# Mutating a nanobody against a Bacteroidota toxin

The target, a toxin from Bacteroidota or one domain of it: MPKYDFLISIKAKEDLQRIWEYTFENWSENQADDYYLSIVNKIEQICDHPFSGIDCDFIRAGYRKAWIKSHVIFYRLASNHTIEIIRILHQKQDVNPDLFL

The starting nanobody, numbered sequentially along its chain: EVQLVESGGGLVQAGGSLRLSCAASGFDIRNNKTTWYRQAPGKEREWVAAIFLFFFTLYADSVKGRFTISRDNSKNTVYLQMNSLKPEDTAVYYCNVNSLDGNSPGQKYWGQGTQVTVSS

Computed backbone of the complex, before any changes:
């Protein structure tokens, strides 16, 4: 099957940047890089298997989520073999629809 | 085979500008994190700036507003534009790529470095 492409929303880019900066400040550059790479690798896994995430219709129809370490990647299938990464939120963060606007 | 070649260093007066280049071969620079480090004599190697896969850049506080990291995908090259240079910026500048190539976690590629000297 052809691999899906992905798009990263502005908010998801900001999420990823904050995750890297937090890890860098509290741990090390190597750990920040490793965590960043683990998230990128998980996004690539989602592109290989776009339906593998858990359905999040309670947030919005068509949204899915997948876990990586202490974070949850929220995404949806967009048109024509593309997924959109919507948010990357800490697993203990309260989730409400306003986070996905 | 992965190779990184830095260039663009030299001697410049304080307040001047230089642009460093890190030309990559053997992989696609778009798909990796690229970091500039510098090391002055007698000091530890210092993280300077990084450009990440697709979308964002980060800078050390000491260079914010003066240095700009960028990428030219058509030339497979990362640049460090250094403006308003100070004598404290004198160092050997190294380009580092953190590979996303999956079976070698933490595999990093280094260039040989390019000397930047800022005279007062």
């Amino acid at each position: 099957m052809p691999k899906y492409d992905f798009l990263i929303s502005i908010k998801a880019k900001e999420d990823l940047q904050r995750i890297w900066e937090y890890t860098f400040e509290n741990w090390s550059e190597n750990q920040a890089d490793d965590y960043y790479l683990s998230i990128v690798n998980k996004i690539e896994q989602i592109c290989d298997h776009p339906f593998s995430g858990i359905d999040c219709d309670f947030i919005r129809a068509g949204y899915r989520k997948a876990w990586i370490k202490s974070h949850v990647i929220f995404y949806r299938l967009a048109s024509n073999h593309t997924i959109e990464i919507i948010r990357i939120l800490h697993q203990k963060q309260d989730v409400n629809p306003d986070l996905f606007l | 085979e992965v190779q990184l070649v830095e260039s663009g260093g030299g001697l410049v007066q304080a307040g001047g500008s230089l642009r460093l280049s890190c030309a990559a071969s053997g992989f696609d620079i778009r798909n990796n994190k690229t970091t500039w480090y510098r090391q002055a004599p007698g000091k530890e190697r210092e993280w300077v700036a990084a450009i990440f896969l697709f979308f964002f850049t980060l800078y050390a506080d000491s260079v914010k507003g003066r240095f700009t990291i960028s990428r030219d995908n058509s030339k497979n090259t990362v640049y460090l534009q250094m403006n308003s240079l100070k004598p404290e910026d004198t160092a050997v500048y190294y380009c580092n790529v953190n590979s996303l190539d999956g079976n070698s976690p933490g595999q990093k590629y280094w260039g040989q470095g390019t000397q930047v000297t800022v005279s007062s």

All structures and effects on binding here are a computer model's best guesses, not measurements.

## Phe52Thr, Phe55Tyr and Phe56Tyr

The starting nanobody had no reliable placement on the toxin, so these CDR2 phenylalanines had no known partners. The predicted takeaway for swapping them together: binding deteriorated. The variant's position was also uncertain, leaving no contacts to explain why.

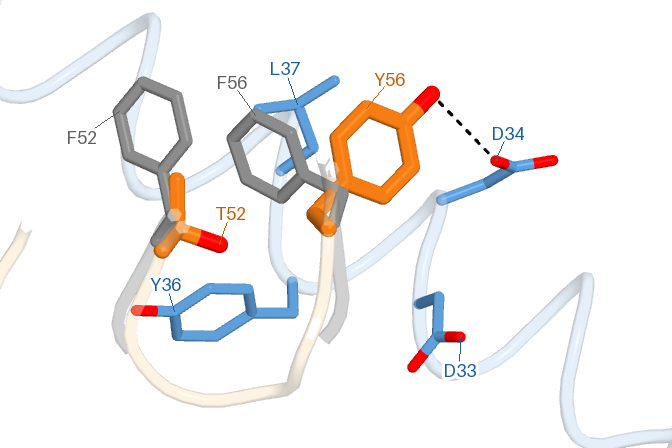
Phe56Tyr and Phe52Thr near target Asp33, Tyr36 and Leu37, with the old binder overlaid on the new pose (old side chains gray, new orange, target blue). Only one of the repeated predictions is pictured each time, with dashes for its possible hydrogen bonds; the text counts only contacts that most of the models share.

## Phe52Gly, Phe56Val and Thr57Ile

This variant stripped aromatic rings from the still unplaced CDR2 and made position 57 greasier. From what the model said, it likely diminished binding. No clear interface emerged.

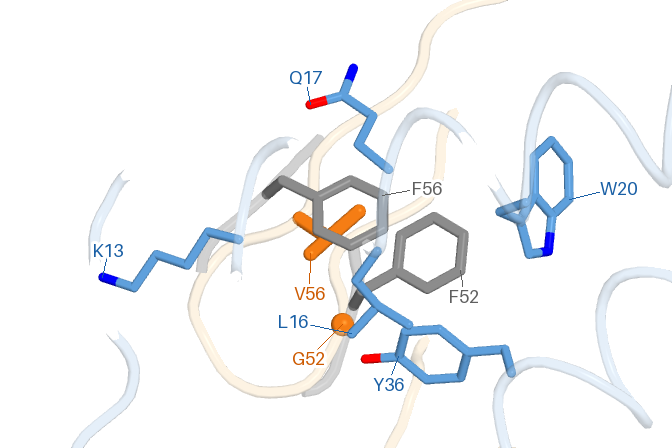
Phe56Val and Phe52Gly with target Lys13, Leu16, Gln17, Trp20 and Tyr36.

## Lys33Tyr, Thr35Arg and Phe52Val

Two CDR1 mutations joined a smaller residue at 52, all at sites without established contacts. In the incumbent, still the starting design, they seemed unfavorable to predicted binding. The pose stayed unresolved.

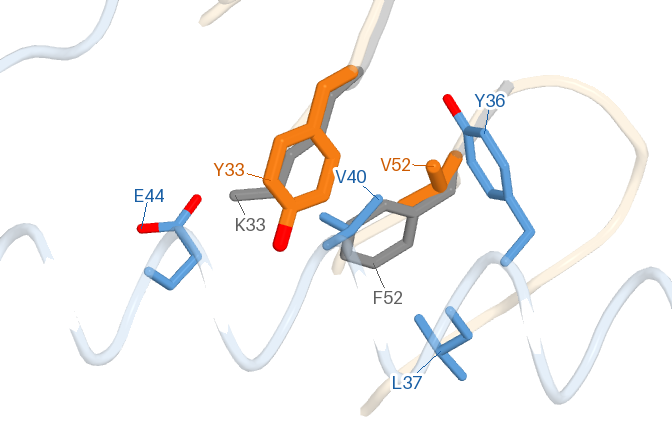
Lys33Tyr and Phe52Val near target Tyr36, Leu37, Val40 and Glu44, with the old binder overlaid on the new pose.

## Phe54Leu

The binder's Phe54, also without a known partner, became a smaller hydrophobe. This had a roughly neutral influence on modelled binding. With neither design convincingly docked, the tie said little about the position.

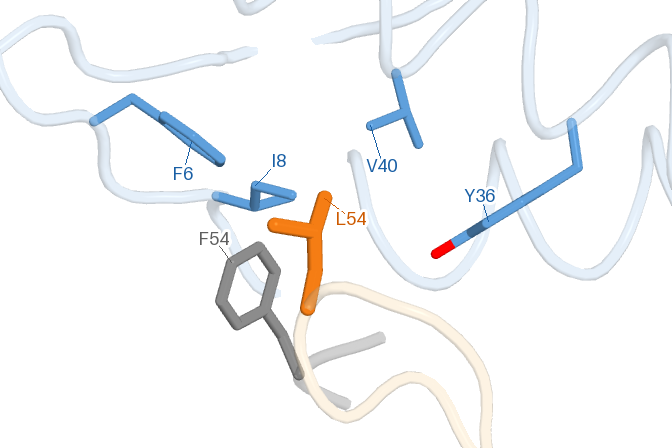
Phe54Leu with target Phe6, Ile8, Tyr36 and Val40.

## Phe52Tyr, Phe55Ile and Phe56Gln

The unplaced CDR2 trio next received a phenol, a branched hydrophobe and an amide. The takeaway was weaker predicted binding, again with no dependable structure to interpret.

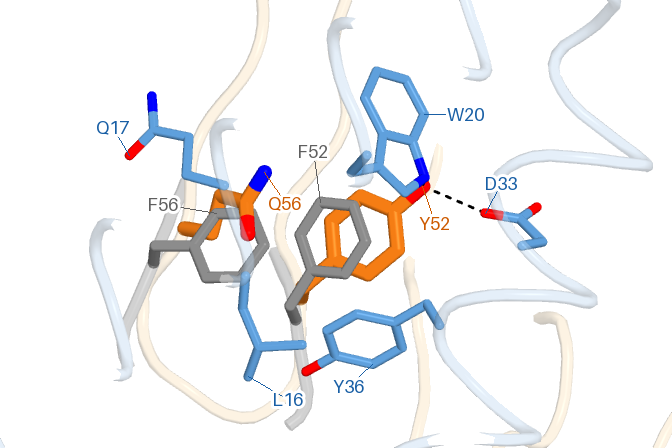
Phe52Tyr and Phe56Gln with target Leu16, Gln17, Trp20, Asp33 and Tyr36.

## Phe52Asp, Phe56Leu and Leu58Gln

These mutations made CDR2 more polar, at positions whose contacts remained unknown. According to the model, they likely reduced binding. The variant found no definite site either.

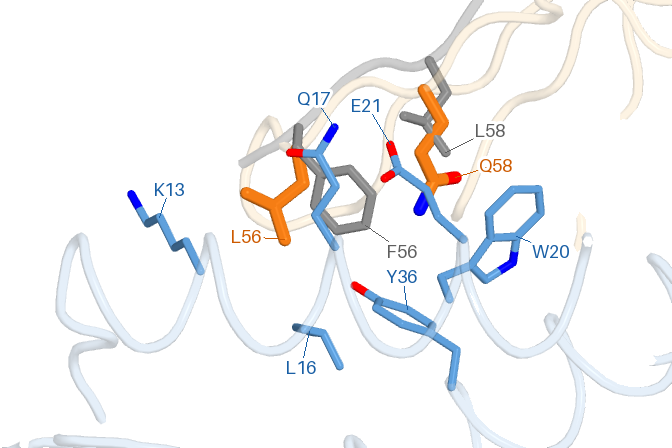
Phe56Leu and Leu58Gln with target Lys13, Gln17, Trp20, Glu21 and Tyr36.

## Leu58Phe

The binder's Leu58, with no assigned contacts, was enlarged to an aromatic. The swap appeared inconsequential for predicted binding, and the pose remained doubtful.

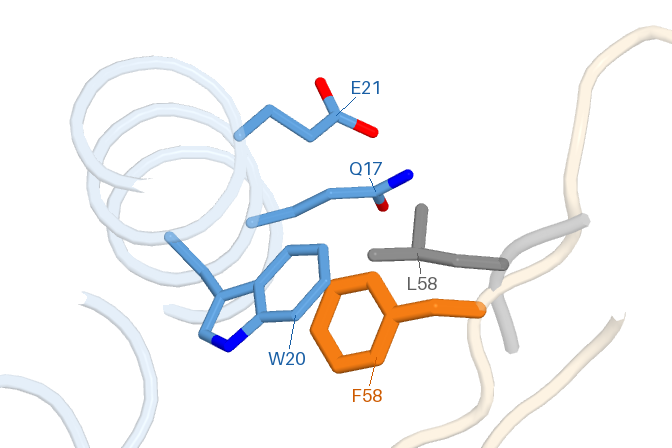
Leu58Phe with target Gln17, Trp20 and Glu21.

## Phe55Tyr

Here the binder's unplaced Phe55 gained a hydroxyl. Its computed influence on binding was about neutral, and docking stayed uncertain. The tie suggested that the first variant's loss involved its other mutations.

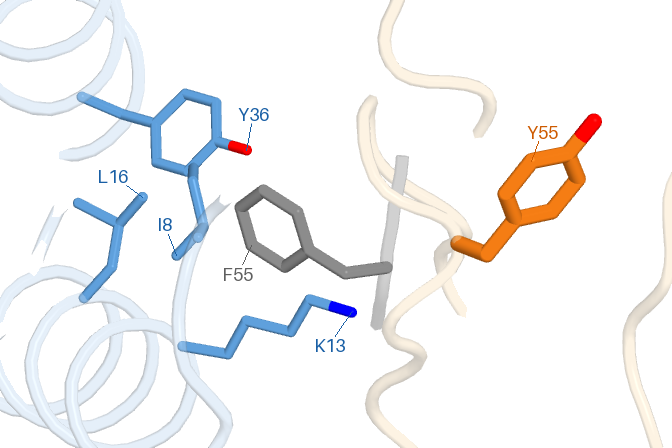
Phe55Tyr with target Ile8, Lys13, Leu16 and Tyr36.

## Phe56Asn

The binder's Phe56, still lacking a defined partner, became a small amide. The predicted takeaway: binding improved, and this variant became the incumbent.

The nanobody now had a credible pose, with Asn56 hydrogen bonding to the backbone of target Lys13. An amide can satisfy a backbone group as a phenyl ring cannot, which may have helped settle the loop. Glutamine had appeared here in a losing variant, but alongside other mutations.

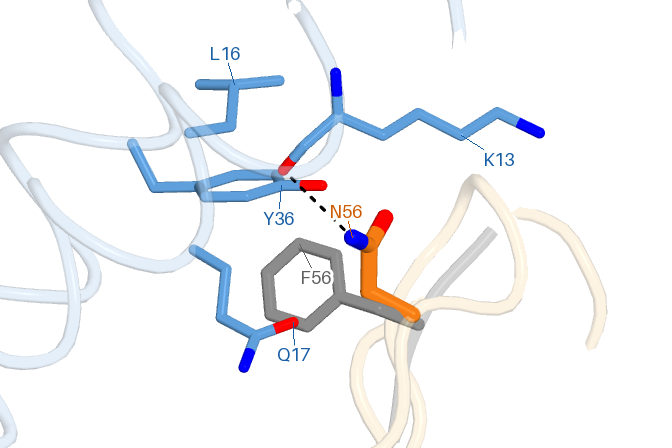
Phe56Asn with target Lys13, Leu16, Gln17 and Tyr36.

## Lys33Arg, Thr57Val and Leu100Phe

In the new incumbent, Lys33 lay against target Trp20 and formed salt bridges with Glu29 and Asp33. The binder's Thr57 grazed target Gln17, while its CDR3 Leu100 rested on target Asp33 and Tyr36.

The model indicated that mutating all three likely diminished binding. The pose became unreliable again. A bulkier residue at 100 might have crowded the target helix, but no mutation was isolated.

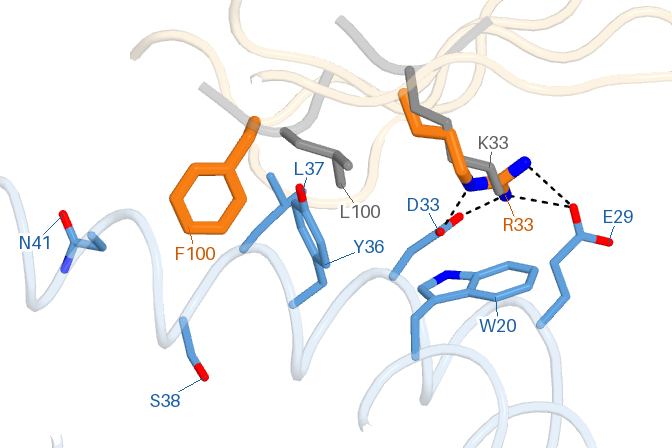
Lys33Arg and Leu100Phe with target Trp20, Glu29, Asp33, Tyr36 and Leu37.

## Leu58Val, Asp101Arg and Asn103Lys

The binder's Leu58 sat against target Gln17, Trp20 and Glu21. In CDR3, Asp101 only brushed target Leu37, and Asn103 made no lasting contact. Placed in the incumbent, these mutations seemed strongly favorable to predicted binding, and all were carried forward.

Val58 kept the same partners, and Lys103 stayed uninvolved. Arg101 reached across target Phe6 and Val40 to form a salt bridge with Glu44. The binder's Trp47 also met target Phe24, and its Thr57 backbone bonded to target Gln17, although its Phe54 left target Tyr36. Replacing an acid with a long cation near Glu44 is a plausible explanation, but the credit belongs to the set.

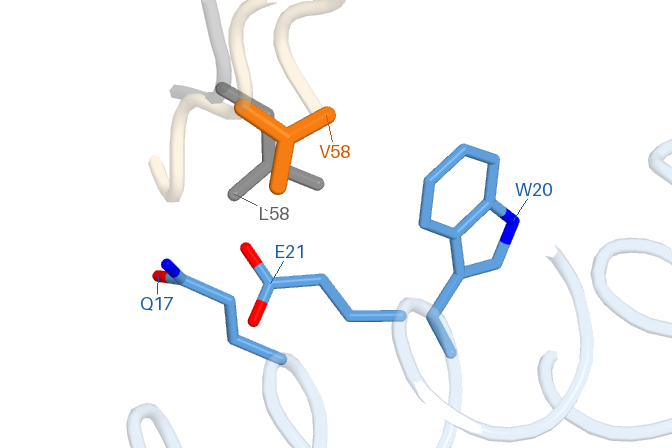
Leu58Val with target Gln17, Trp20 and Glu21.

## Leu53Thr, Asn98Trp and Pro105Met

On the binder, Leu53 touched target Val40, Asn98 hydrogen bonded to target Asp33, and Pro105 leaned on target Leu37. Together, these mutations heavily disfavored binding in the model.

Thr53 left Val40 and merely skimmed target Tyr36. Trp98 lay against Asp33 and Leu37 without the hydrogen bond, and Met105 touched Leu37 and target Asn41. The added bulk perhaps could not offset a lost hydrophobic contact and a less rigid CDR3.

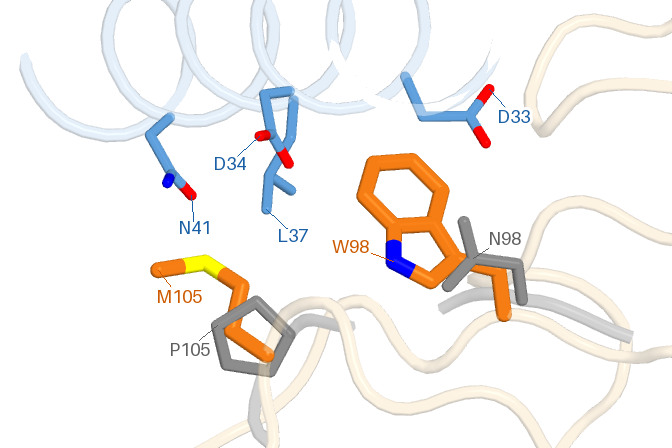
Asn98Trp and Pro105Met with target Asp33, Asp34, Leu37 and Asn41.

## Lys33Arg, Asn56Gln and Pro105Asp

The incumbent's Lys33 paired with target Glu29 and Asp33, its Asn56 bonded to the target Lys13 backbone, and its Pro105 touched target Leu37. The takeaway for this trio: predicted binding held about steady, so the incumbent stayed.

Arg33 preserved both salt bridges. Gln56 touched Lys13 without the hydrogen bond, and Asp105 lost steady contact. The binder's Trp47 left target Trp20 and Phe24, while its residues 52 to 54 gained contacts, so gains and losses may have cancelled.

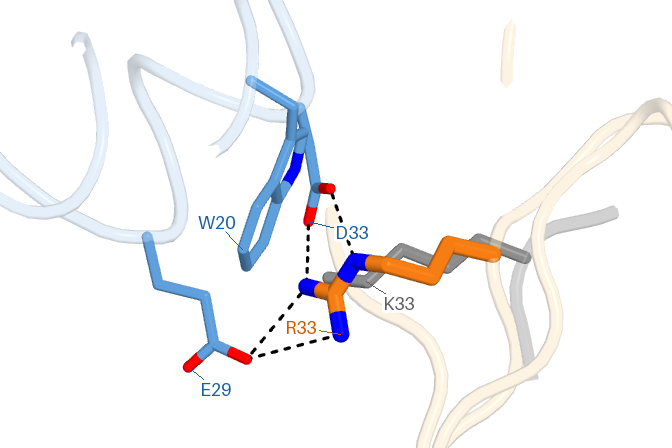
Lys33Arg with target Trp20, Glu29 and Asp33.

## Lys33Tyr, Phe54Trp and Lys108Arg

Besides the salt-bridging Lys33, this variant altered the binder's Phe54, nestled among target Phe6, Ile8, Lys13 and Leu16, and its Lys108, hydrogen bonded to target Asn30. From what the model said, binding likely fell sharply.

No trustworthy pose survived. Tyrosine cannot replace lysine's charge, and tryptophan may have overfilled the pocket, though neither was tested alone.

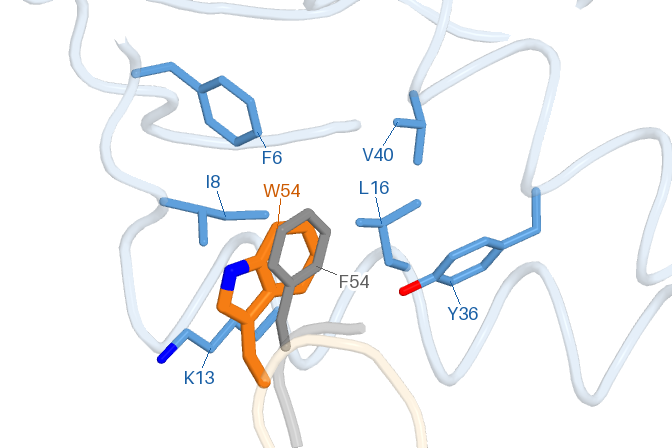
Phe54Trp with target Phe6, Ile8, Lys13, Leu16, Tyr36 and Val40.

## Leu53Phe, Phe54Tyr and Asn56His

These mutations enlarged the binder's Leu53 beside target Val40, its Phe54 in the pocket, and its Asn56 at the target Lys13 backbone. They appeared highly unfavorable to predicted binding.

Phe53 added contact with target Tyr36. Tyr54 hydrogen bonded to target Glu44 but left Ile8, Lys13 and Leu16. His56 bonded to the target Gln17 backbone instead, and the binder's Thr57 and Asn98 lost their hydrogen bonds. The larger residues probably shifted CDR2, with the new bonds failing to compensate.

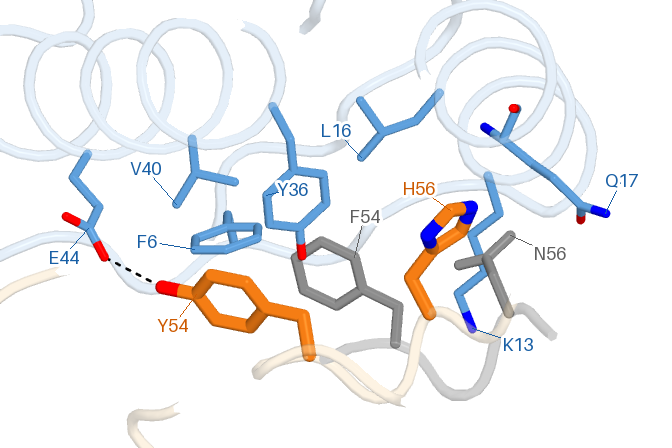
Phe54Tyr and Asn56His with target Phe6, Lys13, Leu16, Gln17, Tyr36 and Glu44.

## Phe54Leu in the Asn56 and Arg101 background

This mutation had tied in the starting design, but the binder's Phe54 now lay among target Phe6, Ile8, Lys13 and Leu16. Here it disfavored modelled binding.

Leu54 retained only Phe6, and the binder's Arg101 slipped off target Phe6 and Val40, although its Asn56 gained a bond to target Tyr36. Leucine was presumably too small for the pocket, a shortfall that showed only once the binder was seated.

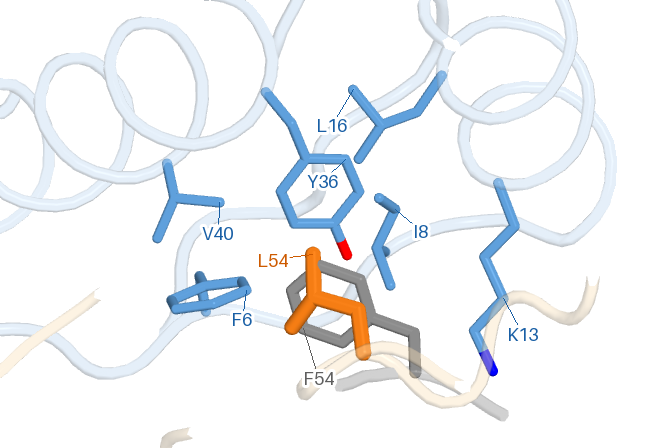
Phe54Leu with target Phe6, Ile8, Lys13, Leu16, Tyr36 and Val40.

## Phe52Leu, Asn56Gln and Asn98Gln

The binder's Phe52 contacted target Trp20 and Tyr36, while its Asn56 and Asn98 hydrogen bonded to the target's Lys13 backbone and Asp33, respectively. The predicted takeaway: binding improved, making this the incumbent.

Leu52 kept both aromatic partners. Gln56 held the Lys13 bond, reached target Gln17 and hydrogen bonded to Tyr36, while Gln98 only grazed Asp33. The binder's Leu53 backbone also bonded to Tyr36, and its Phe54 gained Tyr36 and Val40 as its Arg101 left the target's Phe6 and Val40. Gln56 had earlier been part of a tie, so the gain may reflect a slimmer residue 52 and a longer amide fitting around Tyr36 together.

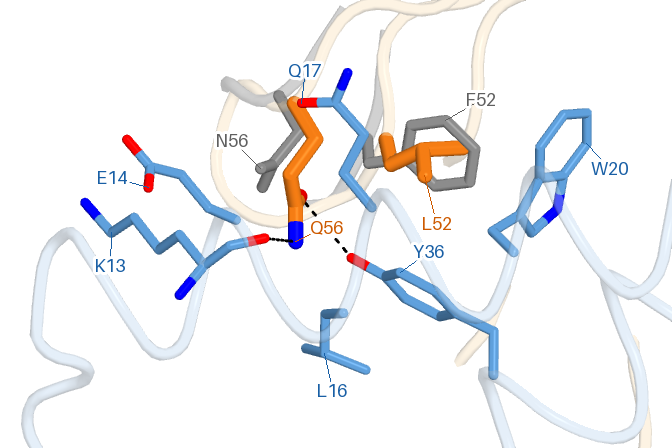
Asn56Gln and Phe52Leu with target Lys13, Leu16, Gln17, Trp20 and Tyr36.

## Phe54Leu in the Leu52 and Gln56 background

The binder's Phe54 now touched target Phe6, Ile8, Lys13, Leu16, Tyr36 and Val40. The model suggested that leucine here likely diminished binding.

Leu54 kept Phe6 and Val40 and made a backbone bond to Tyr36, but lost Ile8, Lys13 and Leu16. The binder's framework Tyr37 and Trp47 also released target Glu29 and Phe24. Again, an underfilled pocket seemed the likely cause.

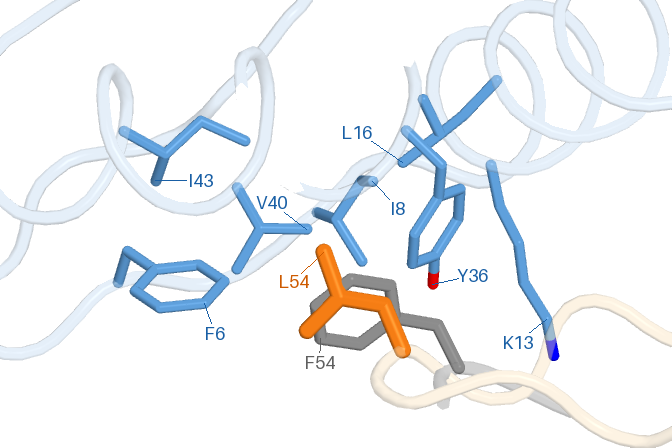
Phe54Leu with target Phe6, Ile8, Lys13, Leu16, Tyr36 and Val40.

## The best design and what the target wants

The best design carried Phe52Leu, Phe56Gln, Leu58Val, Asn98Gln, Asp101Arg and Asn103Lys. It had a confidently modelled interface and far better predicted binding than the start.

Its sequence: EVQLVESGGGLVQAGGSLRLSCAASGFDIRNNKTTWYRQAPGKEREWVAAILLFFQTVYADSVKGRFTISRDNSKNTVYLQMNSLKPEDTAVYYCNVQSLRGKSPGQKYWGQGTQVTVSS

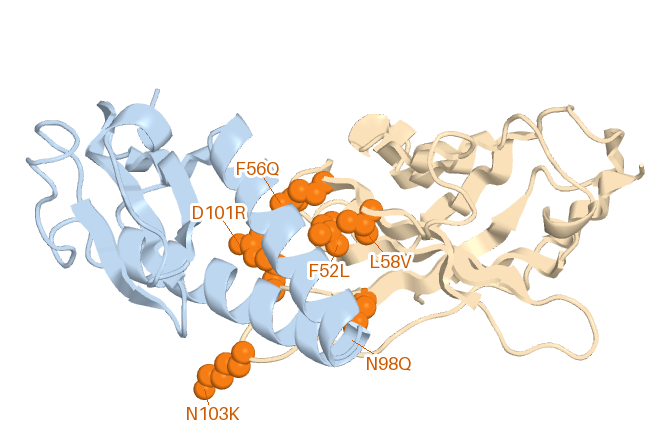
The final complex, with the target pale blue, the binder pale orange and side chains differing from the start as orange spheres.

The predictions favor a hydrophobic CDR2 core. Binder position 54 preferred phenylalanine in the pocket between the target's Phe6 and Ile8 strand and its helices. Aliphatic residues at binder positions 52, 53 and 58 covered target Trp20, Tyr36 and Val40. Position 56 favored an amide able to reach the target's Lys13 backbone, with glutamine also reaching Tyr36.

Around that core, the predictions favor cations facing the target's acids: binder Lys33, or perhaps arginine, at Glu29 and Asp33, and binder Arg101 at Glu44. The binder's Leu100 and Pro105 lay along the helix carrying target Tyr36 and Leu37, while its framework Tyr37 and Trp47 engaged target Glu29 and the Trp20 and Phe24 patch, respectively.

The clearest thing to avoid is shrinking binder Phe54 to leucine once the pocket is engaged. The predictions also disfavor larger aromatics at 53, 54, 98 or 100 and losing the charge at 33, though those mutations were only tested in combinations.